Sequence edits in a minibinder against a Nudix hydrolase domain-containing protein

The target is a Nudix hydrolase domain-containing protein with the sequence: MGYIMDLRKVVGSRPLLMVAANVILLDSENRLLLQLRTDNNCWALSGGSLEIDETLEEAAKREVYEETGLVVNELTLFHTFSGKEFYYEYPNGDQVYNVVSTYICRDYEGELNPDPVEVKDLRFFSLDELPSEISPPERPIIERFLKLYHTK

The starting binder has the sequence: GYVDGIEVEVARREEDGKTKYKITKLDVDPYADYGELLKSIRKILKRVYRAAKEEEGKEPPKAEFNSLLKEALKRIPEEIKQKIKEGEVEPVNV

Predicted complex (target, then binder):
């Protein structure tokens, strides 16, 4: 029984602060890796929830590997996102506020090997030609990155 | 199989020369954290995928597993609602 499962049984649907890490992964041509998610048919960053005894960097590397097959060598912290913009209510009424540490990765190894169940497609996009169907939780993250990338 | 908060069984069948997969059991702890249930269903389906790949010696049809995930995700809220309703069953005659 996992930590969050145990906690939820005590607190019910009350809001929980959930910590996650995701990764802006860029290839040598500054193209952004996005994954097309099976569940919502939206393009998203690689990432997921922090596990007990994990650093945020470890969680980011683990999730990238699990979802894309790529092995991350180095990460640079980009920004930590939080607040009401990262609120979500699940269909059963469970409430969460996500705290997301977003990393930039330019140093990785391996070949794309998409998760066979969760990921429909993996693709590197030019930053000037991102898909329109970006997953809503990732939009403010990607927008902030693009703003800094295109500044001057 | 079973992972924290959810039990899912998947059957493999041959239909018109094609291998098909269907969820034959979906049993959910209605008080489990919803986000964790979503992780559990993905974990179970990945285990089924790997088992199918090992048994057949080739990649199973990815589209079938995408459909299984979508079906499970659609059914989980219904199963939670049903389980809560059952737990609130009116008293039998006493």
């Amino acid at each position: 029984m996992g930590y969050i499962m145990d906690l939820r049984k005590v607190v019910g649907s009350r809001p929980l602060l959930m910590v996650a890490a995701n990764v802006i992964l860029l290839d040598s041509e500054n193209r952004l890796l996005l994954q097309l998610r099976t569940d919502n048919n939206c393009w998203a960053l690689s990432g997921g929830s922090l596990e007990i005894d994990e650093t945020l960097e470890e969680a980011a590397k683990r999730e990238v590997y699990e979802e894309t097959g790529l092995v991350v060598n180095e990460l640079t912290l980009f920004h930590t996102f939080s607040g009401k913009e990262f609120y979500y209510e699940y269909p059963n009424g469970d409430q969460v506020y996500n705290v997301v540490s977003t990393y930039i990765c330019r140093d990785y190894e391996g070949e794309l090997n998409p998760d066979p169940v969760e990921v429909k497609d993996l693709r590197f996009f030019s930053l000037d030609e991102l898909p329109s169907e970006i997953s809503p939780p990732e939009r403010p993250i990607i927008e902030r990155f693009l703003k800094l990338y295109h500044t001057k | 199989g079973y992972v924290d908060g959810i039990e899912v069984e998947v059957a493999r069948r041959e239909e018109d020369g094609k291998t098909k997969y269907k969820i034959t059991k979906l049993d959910v702890d209605p008080y489990a954290d919803y986000g964790e249930l979503l992780k559990s269903i993905r974990k179970i389906l990945k285990r089924v995928y790997r088992a199918a790949k090992e048994e057949e010696g080739k990649e199973p049809p990815k589209a079938e597993f995408n459909s299984l995930l979508k079906e499970a995700l659609k059914r989980i809220p219904e199963e939670i609602k049903q389980k809560i309703k059952e737990g609130e069953v009116e008293p039998v005659n006493v």

All structures and effects on binding here are a model's estimates, not measurements.

The first variant changes the binder's lysine 58 to asparagine, in a loop that makes no lasting contact with the target. It looks, by prediction, like neither a better nor a worse binder than the running best, which is the starting design. Asn58 also stays clear of the target, which probably explains the indifference. The edit is not kept.

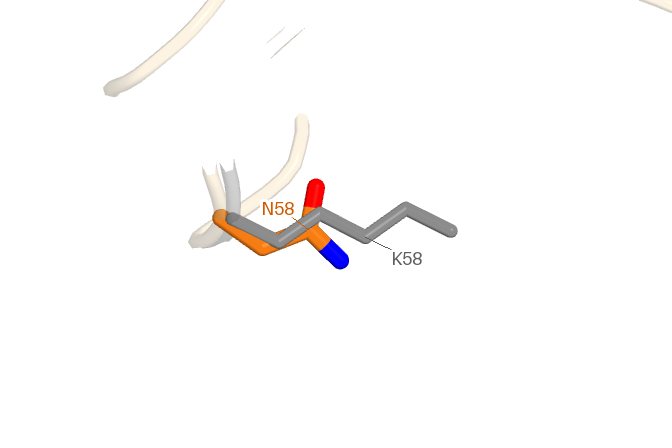
Lysine 58 to asparagine, with no target residue near enough to draw; close-ups show the old side chain in gray, the new in orange and target residues in blue. In every panel, a dashed line is a polar contact in that particular model; some don't hold up in repeat predictions, and the text doesn't count them.

Lys39, in the binder's first helix, hydrogen-bonds to the target's Ser49. Should lysine 39 to leucine be adopted, the target is expected to be held far more weakly. The model cannot place this variant reliably, but leucine has no side-chain donor, so losing the hydrogen bond is a plausible cause. Lys39 stays.

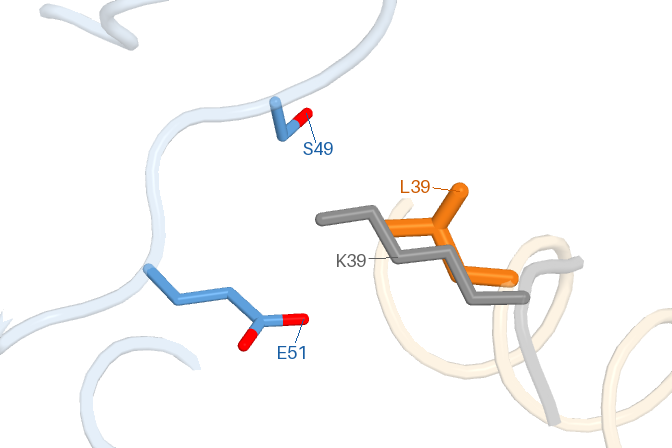
Lysine 39 to leucine, with the target's Ser49 and Glu51.

In the binder's second helix, Lys62 rests against the target's Pro116 and hydrogen-bonds to the backbone of Val119. When lysine 62 to glutamate is tried, binding drops in the model, and the edit is discarded. The resulting pose is uncertain. A carboxylate cannot donate to a backbone carbonyl, and it may also be unwelcome beside a target loop that carries Asp115 and Glu118.

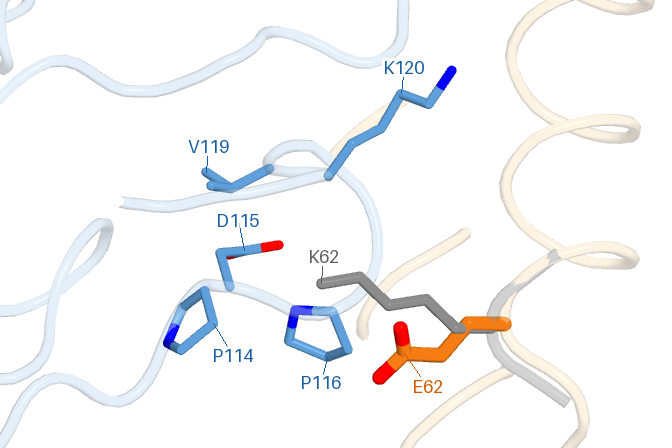
Lysine 62 to glutamate, with target residues including Pro116 and Val119.

The binder's loop residue Asp33 touches the target's Ile4 and Arg8, forms a salt bridge with Arg8, and lies near the like-charged Asp94. Carrying aspartate 33 to glutamate, the modelled complex appears less stable than the running best. No dependable pose shows why. Since the charge is unchanged, the extra methylene may misplace the carboxylate between Arg8 and Asp94. Asp33 is retained.

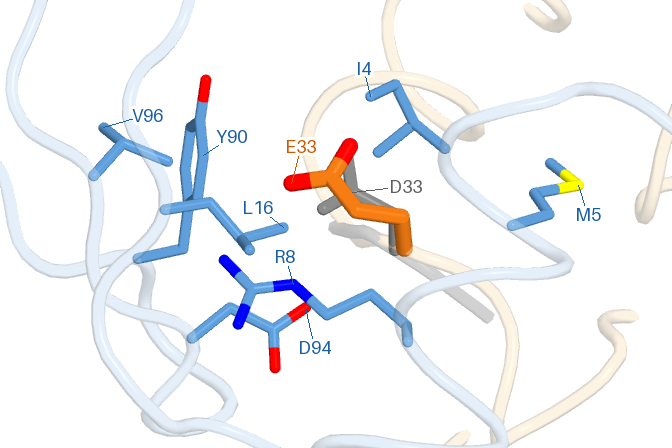
Aspartate 33 to glutamate, with target residues including Ile4, Arg8 and Asp94.

Lys70, in the binder's second helix, sits near another positive charge, the target's Lys120. With lysine 70 to threonine applied, predicted binding is enhanced, and this variant becomes the running best. Thr70 only grazes the target's Thr38. Elsewhere, the binder's Phe65 now meets Val117, and its Asn66 hydrogen-bonds to the backbone of Pro116 and Val117. Removing the repulsion probably lets the helix settle against this target loop.

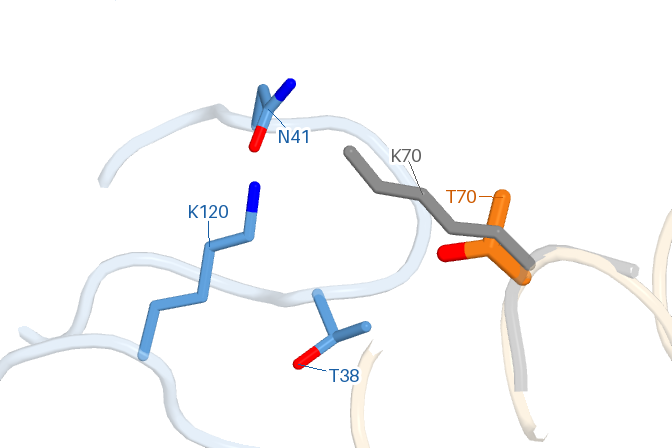
Lysine 70 to threonine, with the target's Thr38, Asn41 and Lys120.

The next variant changes glutamate 36 to phenylalanine, where the binder's first helix lies against the target's Ile4 and Met5. It looks like a worse binder than the running best in the prediction and is set aside. Phe36 touches the same residues, but the binder's Lys39 leaves Ser49, pairing with the target's Glu51 and approaching the like-charged Arg62. The ring seems to suit its greasy neighbours yet disturb a useful hydrogen bond nearby.

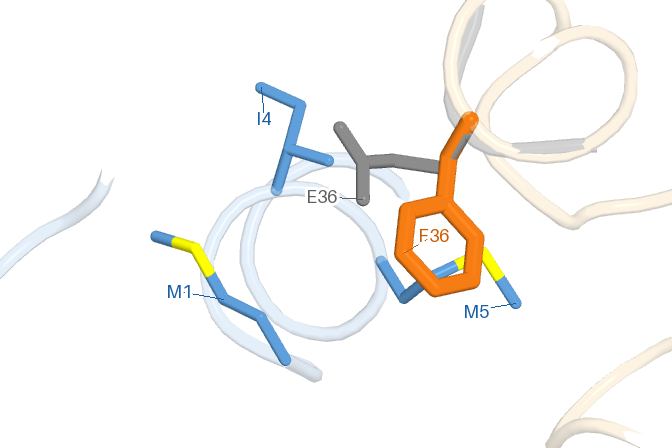
Glutamate 36 to phenylalanine, with the target's Met1, Ile4 and Met5.

Arg42, in the binder's first helix, forms salt bridges with the target's Asp39 and Glu118, leans on Glu118, and lies close to the positive Arg37. Should arginine 42 to lysine be adopted, the target is predicted to be held more tightly. Lys42 has the same partners, and the binder's Leu69 loses its contact with Glu118, so the contacts do not explain the gain. Perhaps a compact amine fits better among these charges. This variant becomes the running best.

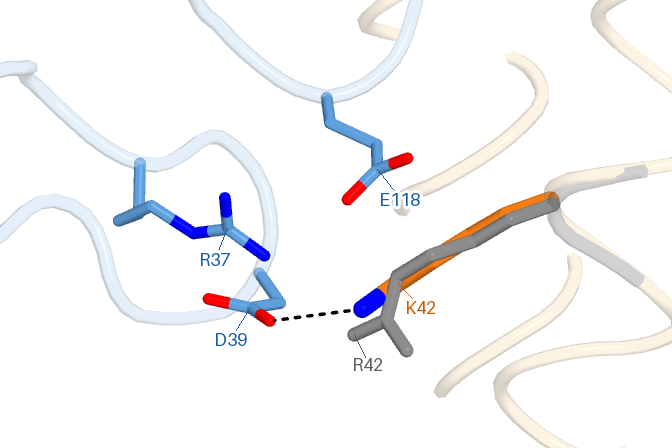
Arginine 42 to lysine, with the target's Arg37, Asp39 and Glu118.

The binder's Leu69, in the second helix, nestles against the target's Thr38 and Val117. When leucine 69 to lysine is tried, computed binding falls. Lys69 still touches Val117 but gives up Thr38 and brings its charge near the target's Arg37. The binder's Lys42 also loses its salt bridge to Asp39, and its Lys46 no longer leans on Glu118. An added positive charge apparently upsets this cluster, and Leu69 stays.

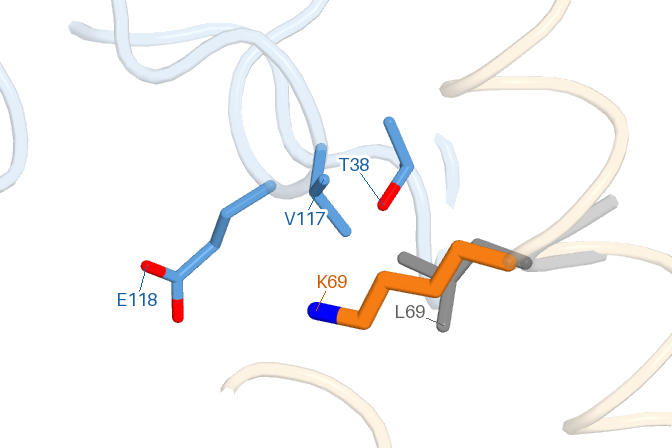
Leucine 69 to lysine, with the target's Thr38, Val117 and Glu118.

Leu38, in the binder's first helix, only brushes the target's Tyr90. Carrying leucine 38 to glutamine, the predicted complex appears about as stable as the running best. Gln38 is just as marginal, although the binder's Leu69 regains contact with Glu118. So light a touch seems to tolerate either polarity. The edit is not carried forward.

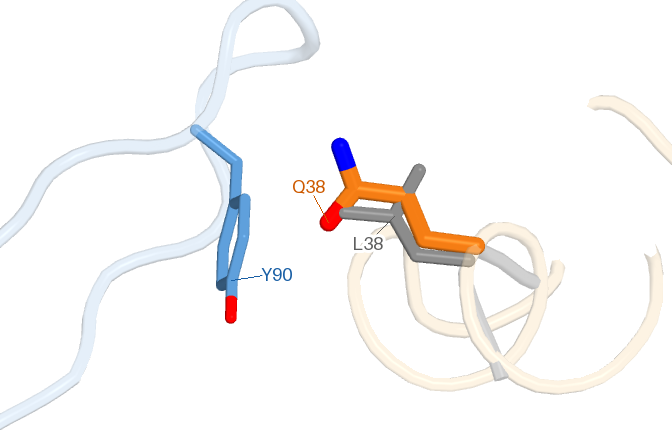
Leucine 38 to glutamine, with the target's Tyr90.

The binder's Lys42 bridges the target's Asp39 and Glu118, beside Arg37. With lysine 42 to histidine applied, binding is presumably reduced in the model. His42 hydrogen-bonds to Asp115 and touches Val117 and Glu118, but forms no salt bridge, and the binder's Lys46 loses its hold on Glu118. Both arginine and lysine outperform a mostly neutral ring only if charge and reach matter here, which is one plausible reading; the direct comparison favors lysine, and it stays.

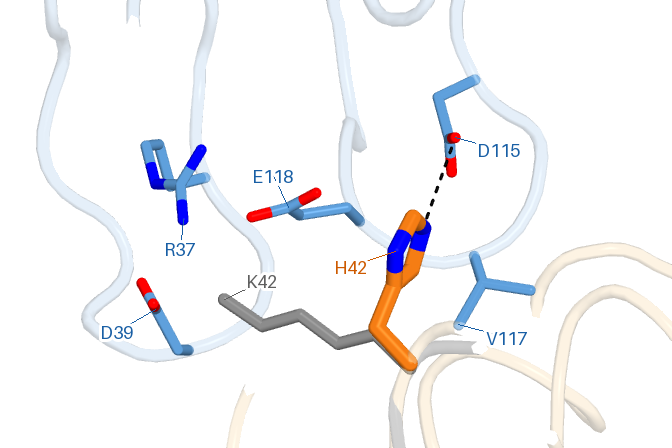
Lysine 42 to histidine, with target residues including Asp39, Asp115 and Glu118.

In the binder's second helix, Asn66 hydrogen-bonds to the target's Thr38 and to the backbone of Val117. The asparagine 66 to glutamine variant is predicted to be a better binder than the running best and replaces it. Gln66 lies against Thr38, Val117 and Lys120 and hydrogen-bonds to the backbone of Pro116 and Val119. The longer amide seems to reach further along the loop, outweighing a lost contact between the binder's Leu45 and Val117.

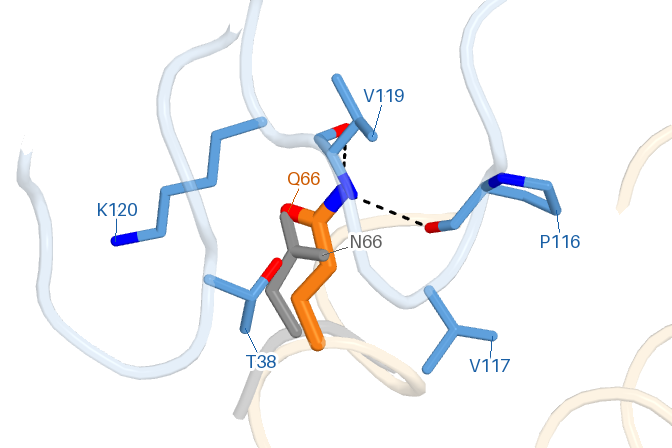
Asparagine 66 to glutamine, with the target's Thr38, Pro116, Val117, Val119 and Lys120.

Tyr34, in the binder's first helix, covers the target's Tyr90, Pro91, Asn92 and Asp94, and its backbone hydrogen-bonds to Asp94. Should tyrosine 34 to histidine be adopted, the target is expected to be held more weakly. His34 keeps all these contacts, and the binder's Leu38 now presses on Tyr90, so the cause is not evident. A smaller, more polar ring may cover the patch less well. Tyr34 remains.

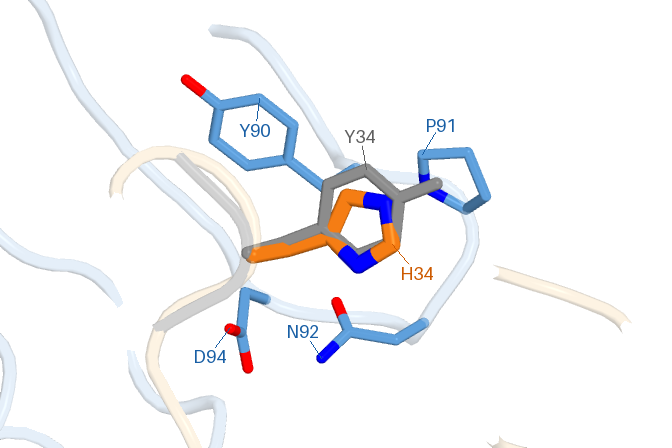
Tyrosine 34 to histidine, with the target's Tyr90, Pro91, Asn92 and Asp94.

Gln82, in the binder's second helix, has no persistent partner on the target. When glutamine 82 to glutamate is tried, modelled binding holds roughly steady. Glu82 likewise finds no partner, and the loss of a hydrogen bond from the binder's Asp4 to the backbone of the target's Gly2 seems to cost little. The running best is unchanged.

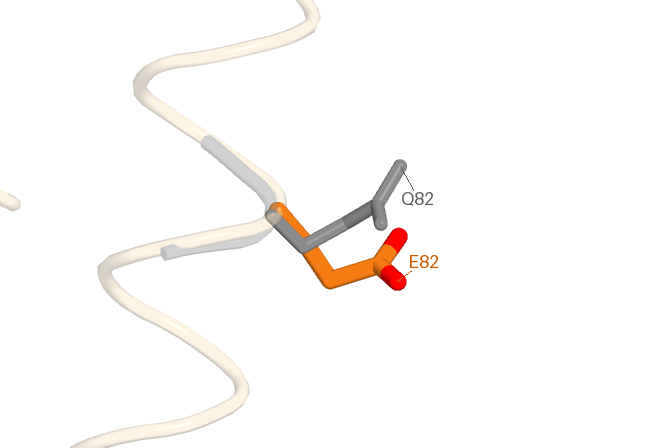
Glutamine 82 to glutamate, with no target residue near enough to draw.

Another variant changes the binder's leucine 69 to valine, where leucine spans the target's Thr38 and Val117. With this edit, the computed complex appears less stable than the running best. Val69 reaches only Thr38. The binder's Tyr49 picks up Val117, while its Lys46 stops resting on Asp115. Taken with the lysine variant, this suggests that the site needs an uncharged side chain long enough to touch both Thr38 and Val117. Leucine is kept.

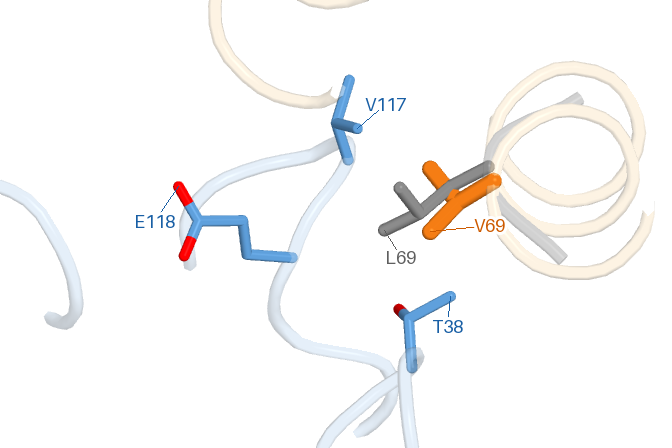
Leucine 69 to valine, with the target's Thr38, Val117 and Glu118.

Ala52, in the binder's first helix, makes no regular contact with the target. With alanine 52 to isoleucine applied, predicted binding is essentially maintained. Ile52 makes none either, so its added bulk probably has nothing on the target to bury. The edit is not adopted.

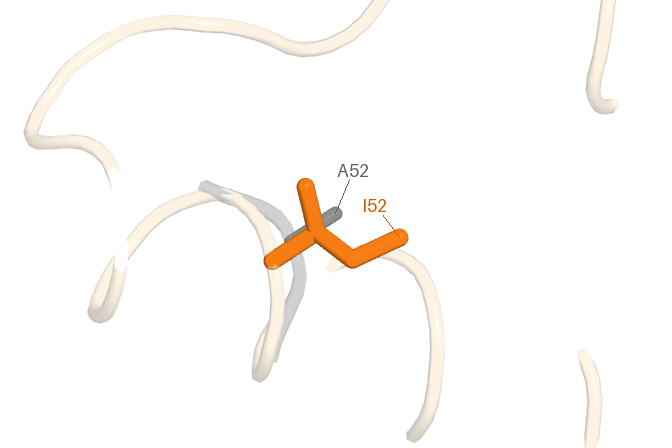
Alanine 52 to isoleucine, with no target residue near enough to draw.

The binder's Tyr49, in the same helix, lies against the target's Pro116. The tyrosine 49 to serine variant looks like a far worse binder than the running best in the model and is rejected. Ser49 of the binder scarcely reaches Pro116 and Val117. Aromatic rings pack well on proline, and a small hydroxyl side chain probably cannot replace that surface.

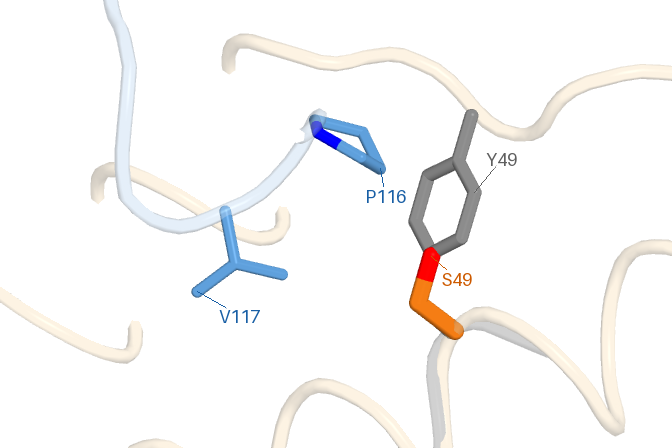
Tyrosine 49 to serine, with the target's Pro116 and Val117.

The best design overall combines lysine 70 to threonine, arginine 42 to lysine and asparagine 66 to glutamine. Its modelled interface is confident, and it is predicted to bind far better than the starting design. Its sequence is: GYVDGIEVEVARREEDGKTKYKITKLDVDPYADYGELLKSIKKILKRVYRAAKEEEGKEPPKAEFQSLLTEALKRIPEEIKQKIKEGEVEPVNV

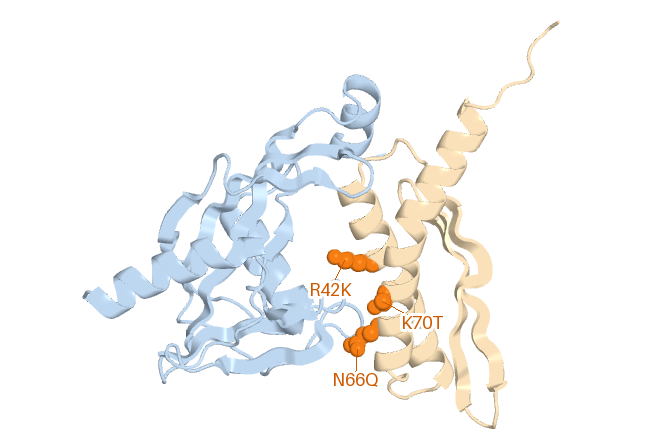
The final complex, with the target in pale blue, the binder in pale orange and the side chains that differ from the start as orange spheres.

The predictions favor a binder that closely fits the target's loop from Asp115 to Lys120. On the binder, this means a large ring at 49 against Pro116, lysine rather than glutamate at 62, glutamine at 66 to reach the loop's backbone, and leucine at 69 across Thr38 and Val117. Lysine at 42 pairs with the target's Asp39, while the unedited Lys46 pairs with Asp115 and Glu118. Elsewhere, the predictions favor a donor such as lysine at 39 for the target's Ser49, a short acid at 33 for Arg8, and tyrosine at 34 over Tyr90 and Pro91.

They disfavor positive charge at binder positions 69 and 70, near the target's Arg37 and Lys120, as well as histidine at 34 or 42, phenylalanine at 36, and smaller side chains at 49 or 69. Binder positions 38, 52, 58 and 82 have little or no contact with the target, and the edits tried there make little predicted difference.